# Fitting a minibinder to a RelE/ParE family toxin

How do you grip a surface where acidic, basic and oily side chains sit close together? Covering hydrophobic groups is usually favorable, but covering a charge strips away its water, a cost that a polar partner has to repay. That is the problem posed by this site on a bacterial RelE/ParE family toxin from a type II toxin-antitoxin system.

Target sequence: MTDIDIKKKINAVFFKTPAGHEPVKETLKDLGRPTKTVVGEDIRFVELNWRVDRPYVDRLRSGSGEYEKSVYEVRHTVETLEYRTLFFVYDNLMVLVHFFHKTTRKTPKSELDLSWKRMKEWVHEQKSAENVAKSTRRKK

The binder is a helical miniprotein of 67 residues.

Starting sequence: EDFLLIYFLEGVNFPEFVEFLKKRKKERLEDYAGSDEERERVEKSYRQFLAEIEAEFKRRGLDPAEV

Predicted starting complex, target first:
């Protein structure tokens, strides 16, 4: 009876700029099938099974603390094509920061740098919002 | 919530998606060189995923058994 409840280990969410744009969400929505289906299932697999290692998830760059989270890649293989979704983890969130078609053996530095920048921006914005919420509640 | 809509409510029928998930589970168990415990976790996760998809189809009034 108690096994009916569906529970994810972490929950995928899309990176959002301070202005509210969600570039990864827009890119994934525009994928055709079967690519969209494979990508979505790969991400759900990570949500349900986290921690997931090679061959499906690899850590590209280690974080150093509260404001610098590790960046991981999810591998997607669709027929002969390779794609990657880059993400970091914040609390129970799997924050999707970048998606690209991989044409080289190693993840290009530019893709990782973009993801790293987005991670730092998101974490900074999240921490700032948390601090404002704490300040509002404190004056009673 | 939005993520689920990406891959099963837009242009995907339930029987085809179920067969896709069965194929994906088989591939992961063949590729994922892990302990019996890791394999059992993978099996359980696909049972949970299938249950989630079936429940969502019923919630939206879609017939999961329609062929």
């Amino acid at each position: 009876m108690t096994d009916i409840d569906i529970k994810k280990k972490i929950n995928a969410v899309f990176f959002k700029t301070p202005a509210g744009h969600e570039p990864v969400k827009e890119t994934l929505k525009d994928l055709g099938r079967p690519t969209k289906t494979v990508v979505g299932e790969d991400i759900r697999f990570v949500e349900l099974n986290w921690r997931v290692d090679r061959p499906y998830v690899d850590r590209l760059r280690s974080g150093s603390g509260e404001y610098e989270k590790s960046v991981y890649e999810v591998r997607h293989t669709v027929e002969t094509l390779e794609y990657r979704t880059l993400f970091f983890v914040y609390d129970n969130l799997m924050v999707l920061v970048h998606f690209f078609h991989k044409t080289t053996r190693k993840t290009p530095k530019s893709e990782l740098d973009l993801s790293w920048k987005r991670m730092k921006e998101w974490v900074h914005e999240q921490k700032s919002a948390e601090n404002v919420a704490k300040s509002t509640r404190r004056k009673k | 919530e939005d993520f689920l809509l990406i891959y099963f409510l837009e242009g995907v029928n339930f029987p085809e998606f179920v067969e896709f998930l069965k194929k994906r589970k088989k591939e992961r168990l063949e590729d994922y060189a892990g302990s019996d415990e890791e394999r059992e976790r993978v099996e359980k996760s696909y049972r949970q995923f299938l249950a989630e998809i079936e429940a969502e189809f019923k919630r939206r009034g879609l017939d999961p058994a329609e062929v």

Nothing here comes from a binding experiment: structures and outcomes alike are computed. Each mutant is made from, and compared with, the best design so far, called the parent. Changes carry forward only when a mutant becomes the new parent.

1. What do E10Q and A51V do together? In a binder loop, E10 forms a salt bridge with target K36 and a backbone hydrogen bond to target R33. A51, in helix 3, has no lasting target contact. Prediction: the pair is neutral. Q10 keeps the backbone bond and loses the salt bridge, while V51 stays out of the interface. The charge pair seems dispensable, perhaps because water competes for both partners.

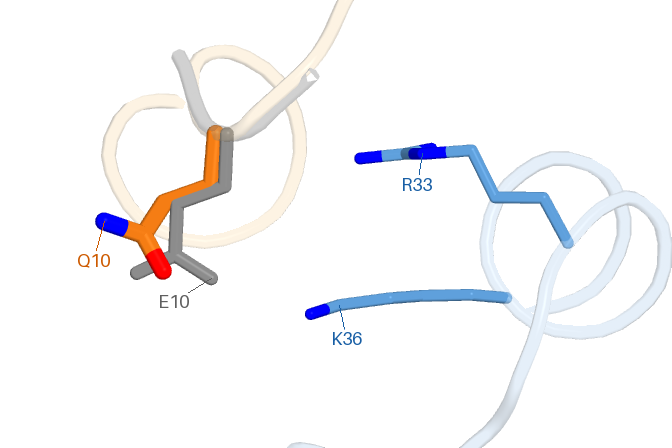
E10Q beside target R33 and K36, with the old side chain gray, the new one orange and target residues blue. Throughout, dashed lines are the polar contacts of just the one model drawn; only those that persist from model to model count as bonds in the text.

2. How does the binder respond to F20I? The F20 ring, in helix 2, lies against target T37, V38 and E41. Prediction: this change is deleterious. Of those residues, I20 reaches only T37, and binder S45 also loses its hydrogen bond to target N49. Isoleucine is hydrophobic too, but probably too short to cover this stretch of target helix.

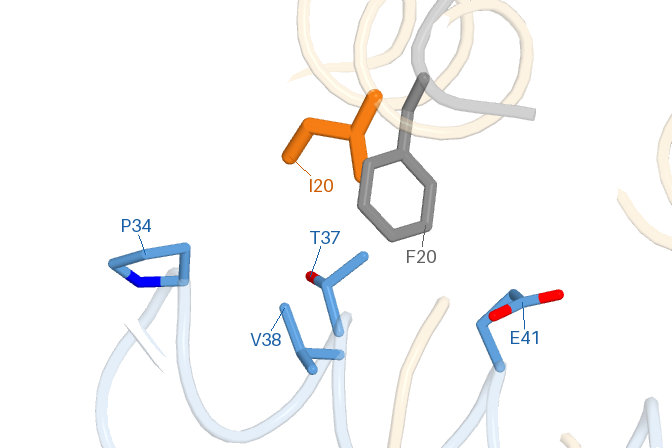
F20I with target P34, T37, V38 and E41.

3. What happens with R24I? From helix 2, R24 rests against target E41 and forms salt bridges with both E41 and its neighbor D42. Prediction: the effect is strongly deleterious. The mutant cannot be placed reliably on the target, so its contacts are unknown. A likely cause is that a short, uncharged side chain leaves the acidic pair short of positive charge.

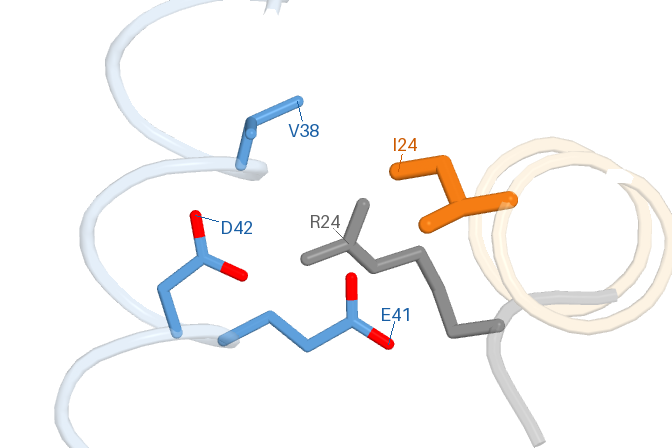
R24I with target V38, E41 and D42.

4. What if E10K and R24E reverse two charges? In the parent, E10 pairs with target K36, and R24 with target E41 and D42. Prediction: the combination is strongly deleterious. Again no trustworthy bound arrangement emerges. Each new side chain would face charges of its own sign, making repulsion plausible, though the two changes cannot be judged separately.

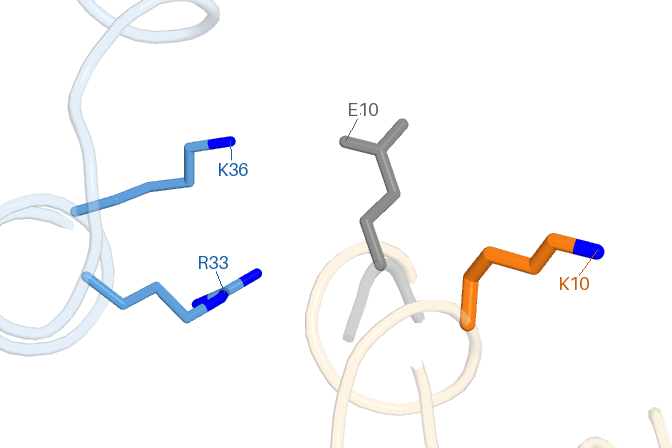
E10K near target R33 and K36, with the mutant overlaid on the parent's pose.

5. What follows when Y7F removes a hydroxyl from helix 1? Y7 engages target R33 through a backbone hydrogen bond. Prediction: the swap is neutral. F7 keeps that bond and settles against target L28, K36 and G40. Meanwhile binder F3 shifts from target F14 to A12, and binder L21 leaves target E41, so gains and losses may cancel.

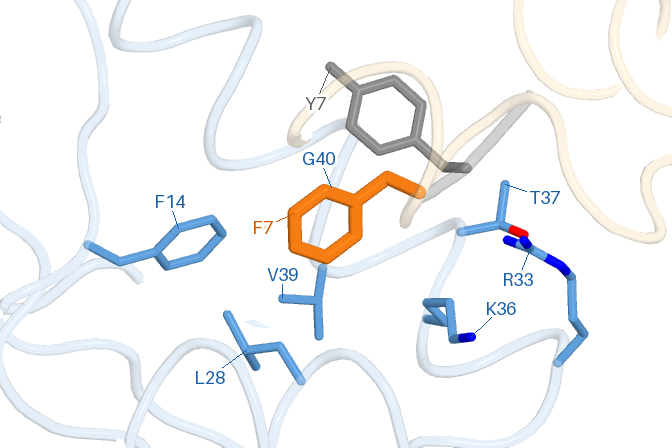
Y7F among target F14, L28, R33, K36 and G40.

6. How do A33G and F49M fare? A33 sits in a loop with no regular target contact, while F49, in helix 3, leans on target R44 and L48. Prediction: together they are neutral. G33 remains uninvolved, and M49 keeps the ring's partners while adding target F45. A flexible hydrophobic chain can apparently stand in for the aromatic one.

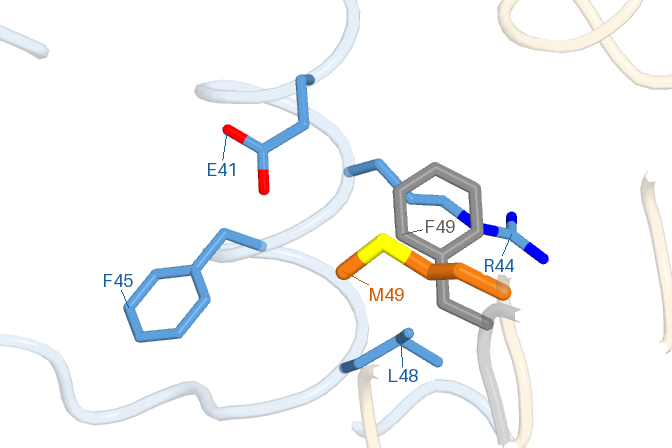
F49M with target E41, R44, F45 and L48.

7. What about F20M with Y46W? F20 covers target T37, V38 and E41. Y46, in helix 3, lies against target E41 and F45 and hydrogen bonds to that glutamate. Prediction: this mutant is strongly deleterious. M20 retains only T37, and W46 makes no persistent contact. Tryptophan lacks the tyrosine hydroxyl and may be too bulky here, but the lost coverage at position 20 could also contribute.

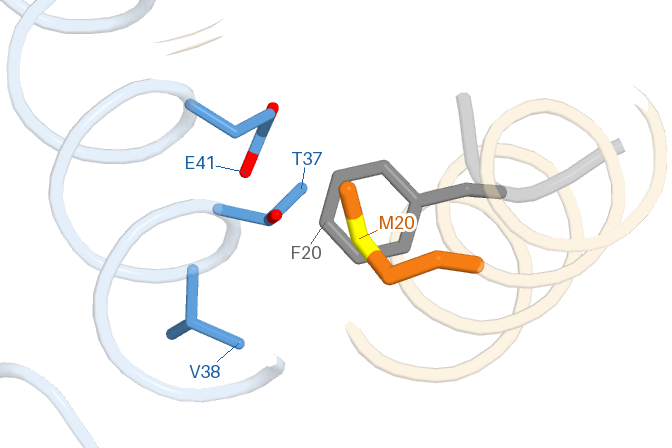
F20M with target T37, V38 and E41.

8. What does Y32A do to helix 2's contacts? The Y32 ring rests on target Y56. Prediction: trimming it is neutral. A32 falls out of contact, but neighboring binder D31 now touches Y56 and hydrogen bonds to it, which may make up for the missing ring.

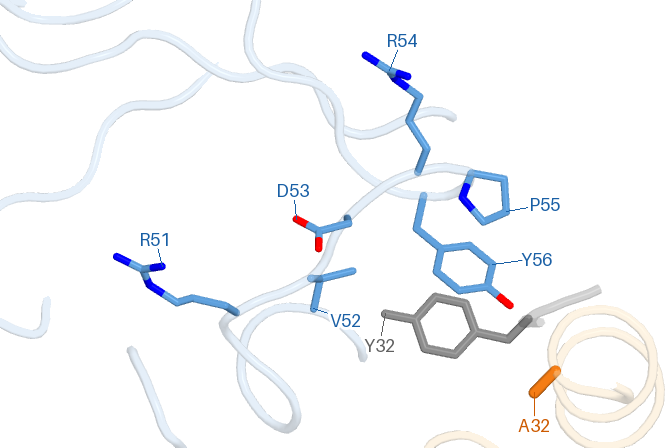
Y32A beside the target stretch from R51 to Y56.

9. What comes of combining F17M and F49M? F17, in helix 2, touches target T37, and F49 meets target R44 and L48. Prediction: the pair is beneficial, and this mutant becomes the parent. M17 only grazes T37, M49 again adds target F45, and binder Q48 gains contact with target L48. Since F49M was also part of a neutral mutant, the gain may depend on F17M or on the pairing. The contacts do not settle why.

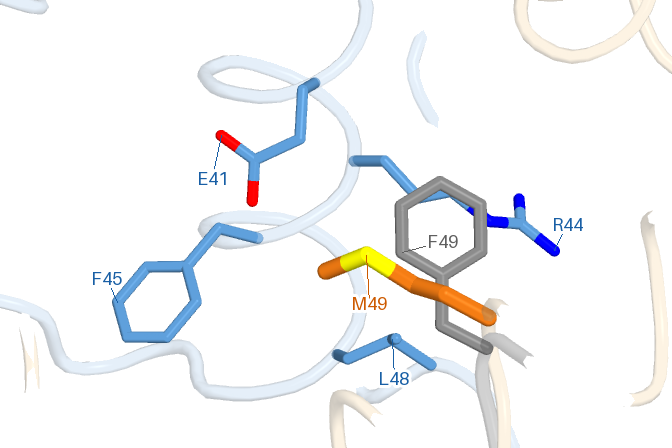
F49M beside target E41, R44, F45 and L48.

10. Where do Y7I and V12H lead? In this parent, Y7 touches target F14 and K29, and loop residue V12 lies against target R33. Prediction: the changes are beneficial, and both pass into the new parent. I7 nestles against target L28, K36 and G40. H12 keeps R33 and adds a hydrogen bond to target T37, while binder F3 gains target K25, L28 and K29. A better seated helix 1, the new polar bond, or both may be responsible.

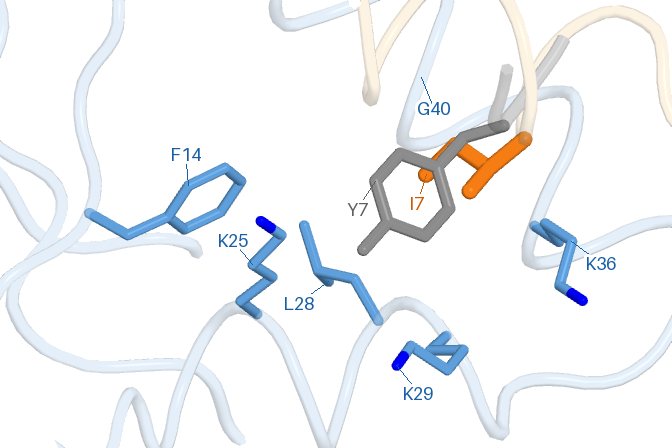
Y7I among target F14, K25, L28, K29, K36 and G40.

11. What is the effect of D2W plus Q48I? Near the binder's N terminus, D2 forms a salt bridge with target R44. Q48, in helix 3, touches target I6 and L48 and hydrogen bonds to the I6 backbone. Prediction: the result is deleterious. W2 finds target F14, I48 keeps only L48, and binder F3 loses target F14, K25 and L28. Specific polar links are gone, and the tryptophan may be displacing F3.

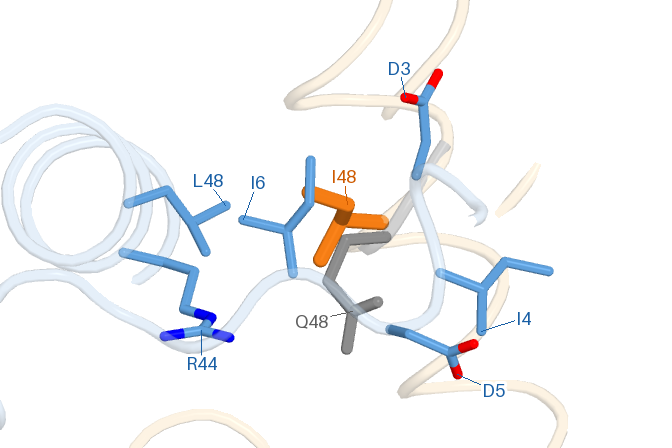
Q48I with target D3 to I6, R44 and L48.

12. How do L5N and S45A play out? L5, in helix 1, just brushes target R44. S45, in helix 3, contacts target L48 and hydrogen bonds to target N49. Prediction: they are strongly deleterious. N5 has no stable target partner, A45 touches target F45 instead, and binder F3 slides from target K25, L28 and K29 toward G40 and I43. The missing hydroxyl may matter, as may asparagine's poor fit to helices.

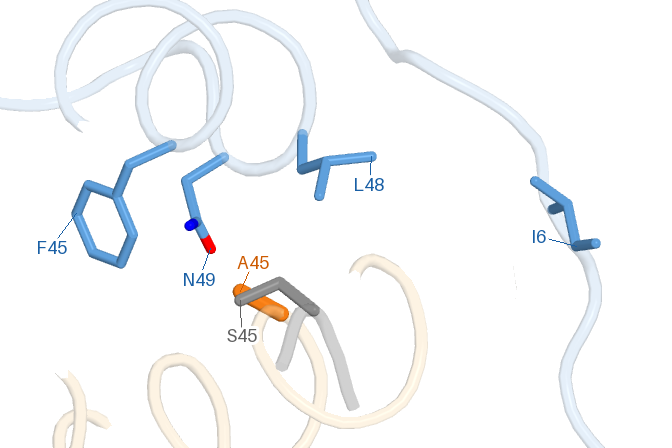
S45A with target I6, F45, L48 and N49.

13. What does a larger ring, H12W, do in the loop? H12 lies against target R33 and hydrogen bonds to target T37. Prediction: tryptophan here is deleterious. W12 touches both residues without making the bond, and binder F3 and I7 lose target L28 and G40, respectively. This suggests that histidine's compact, polar ring suits the spot better than extra surface does.

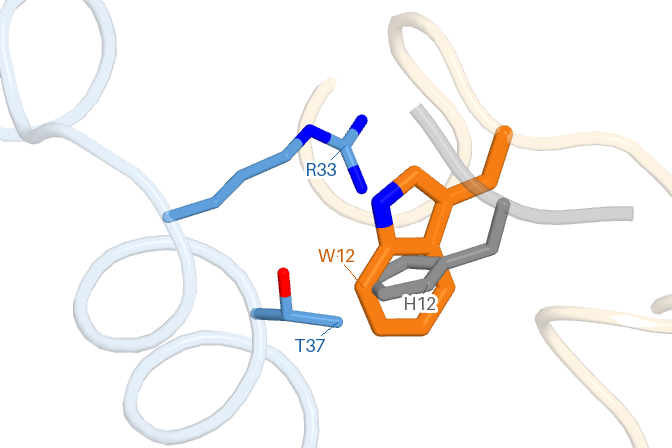
H12W with target R33 and T37.

14. What happens when F8N accompanies R28A? F8, in helix 1, covers target T37, G40 and E41. R28, in helix 2, forms salt bridges with target E41 and D42 and lies along target F45 and Y56. Prediction: a strongly deleterious outcome. N8 only skims the ring's former partners, and A28 loses touch with the target. Removing both hydrophobic cover and a countercharge around E41 probably explains it, in unknown proportions.

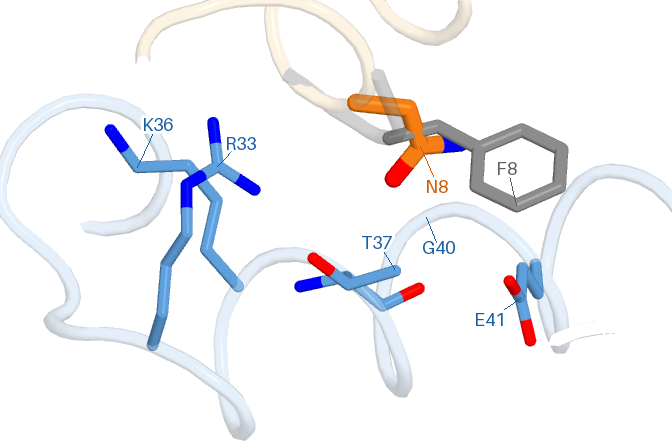
F8N with target R33, K36, T37, G40 and E41.

15. And R41A, in helix 3? In the parent, binder R41 makes only glancing contact with target N49. Prediction: the change is neutral. A41 brushes N49 just as lightly, and the other contacts hold. With no acidic target partner, this arginine seems to contribute little in this parent.

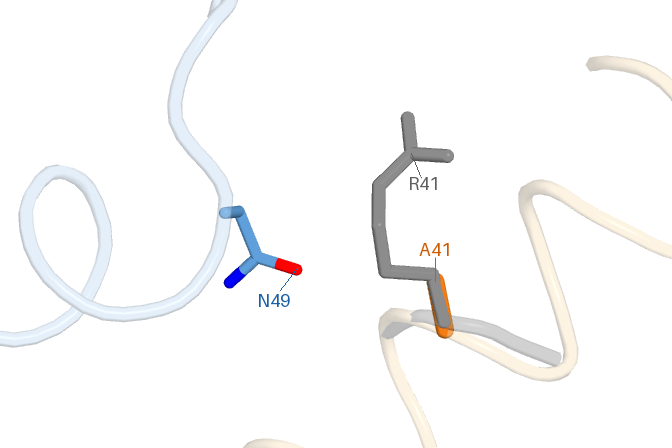
R41A near target N49.

16. What do F3E and F20V bring? F3, in helix 1, sits among target F14, K25, L28 and K29, while F20 spans target T37, V38 and E41. Prediction: this pairing is deleterious. E3 forms a salt bridge with K25 but also approaches the negative target E22, and V20 reaches only T37. The new charge pair apparently cannot repay the hydrophobic contact lost at the two positions.

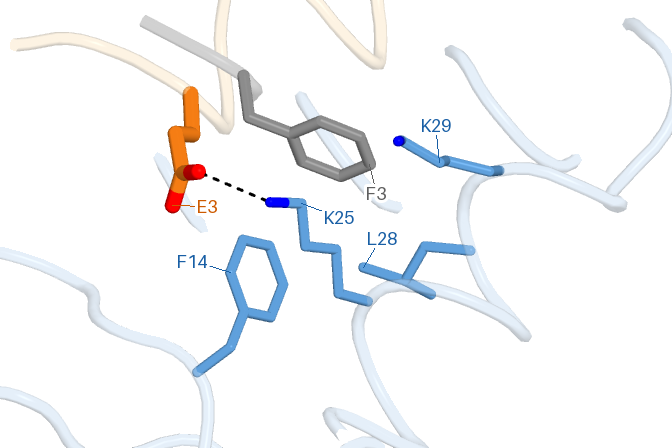
F3E with target F14, K25, L28 and K29.

17. What if D2Q and R28Q put amides in place of charges? D2 pairs with target R44, and R28 bridges target E41 and D42 while touching target F45 and Y56. Prediction: the double change is strongly deleterious. Q2 disengages, Q28 barely reaches Y56, and binder F3 drifts from its patch. Glutamine cannot form salt bridges, a likely explanation, although neither change is tested alone.

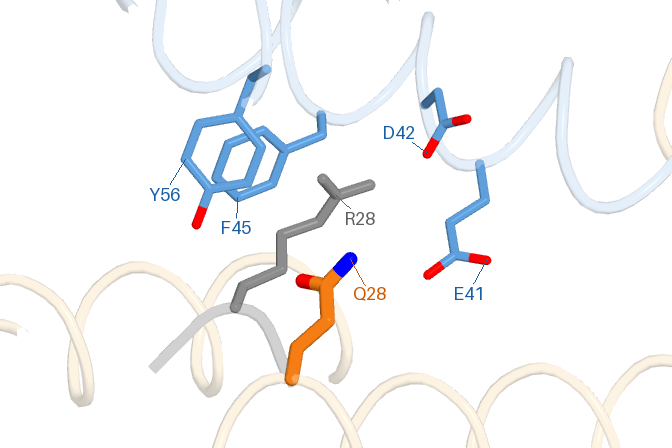
R28Q with target E41, D42, F45 and Y56.

18. How does F8M compare with the parent? The F8 ring lies over target T37, G40 and E41. Prediction: methionine is beneficial, and the mutant becomes the parent. M8 keeps E41 and trades the other partners for target R44. Its flexible chain may fit better along the hydrocarbon portions of these charged residues than a rigid ring does.

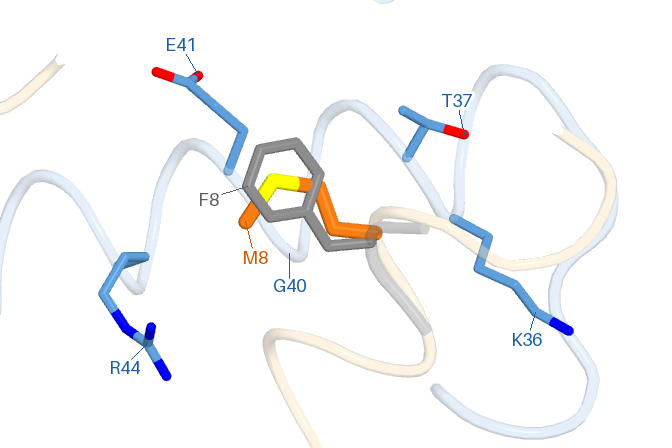
F8M with target K36, T37, G40, E41 and R44.

Mutant 18 is the best design overall. It carries Y7I, F8M, V12H, F17M and F49M, a set predicted to be strongly beneficial relative to the start, and its interface is modelled with confidence.

Final sequence: EDFLLIIMLEGHNFPEMVEFLKKRKKERLEDYAGSDEERERVEKSYRQMLAEIEAEFKRRGLDPAEV

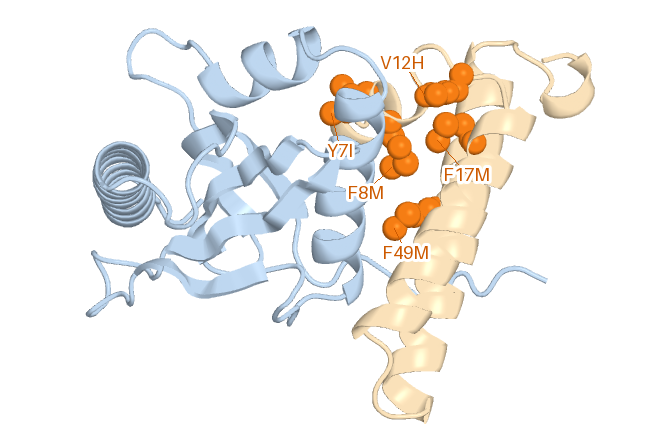
The final complex, with the target pale blue, the binder pale orange and side chains that differ from the start as orange spheres.

So what does this target want? At its acidic pair, E41 and D42, the predictions favor long, positive side chains, supplied by binder R24 and R28. The evidence is clearest for R24, since R28 was changed only alongside other residues. Around those salt bridges they favor a broad ring at binder position 20, a flexible hydrophobic methionine at 8 and, less certainly, a hydrogen bonding tyrosine at 46.

On one flank, the favored design sets hydrophobic F3 and I7 against the patch around target L28, with H12 bonding to target T37. On the other, binder M49 covers target R44, F45 and L48, and the small, polar binder S45 bonds to target N49. Acidic binder D2 and E52 complement target R44. Binder positions 10, 32 and 41 look more forgiving, at least in the parents where they were changed.

The predictions argue against removing the arginines at binder positions 24 and 28, shrinking the side chain at 20, or enlarging the ring at 12. Mutants with paired changes also caution against polar residues at 3 and 8, and against trading the polar links at 2, 45, 46 and 48 for hydrophobic surface.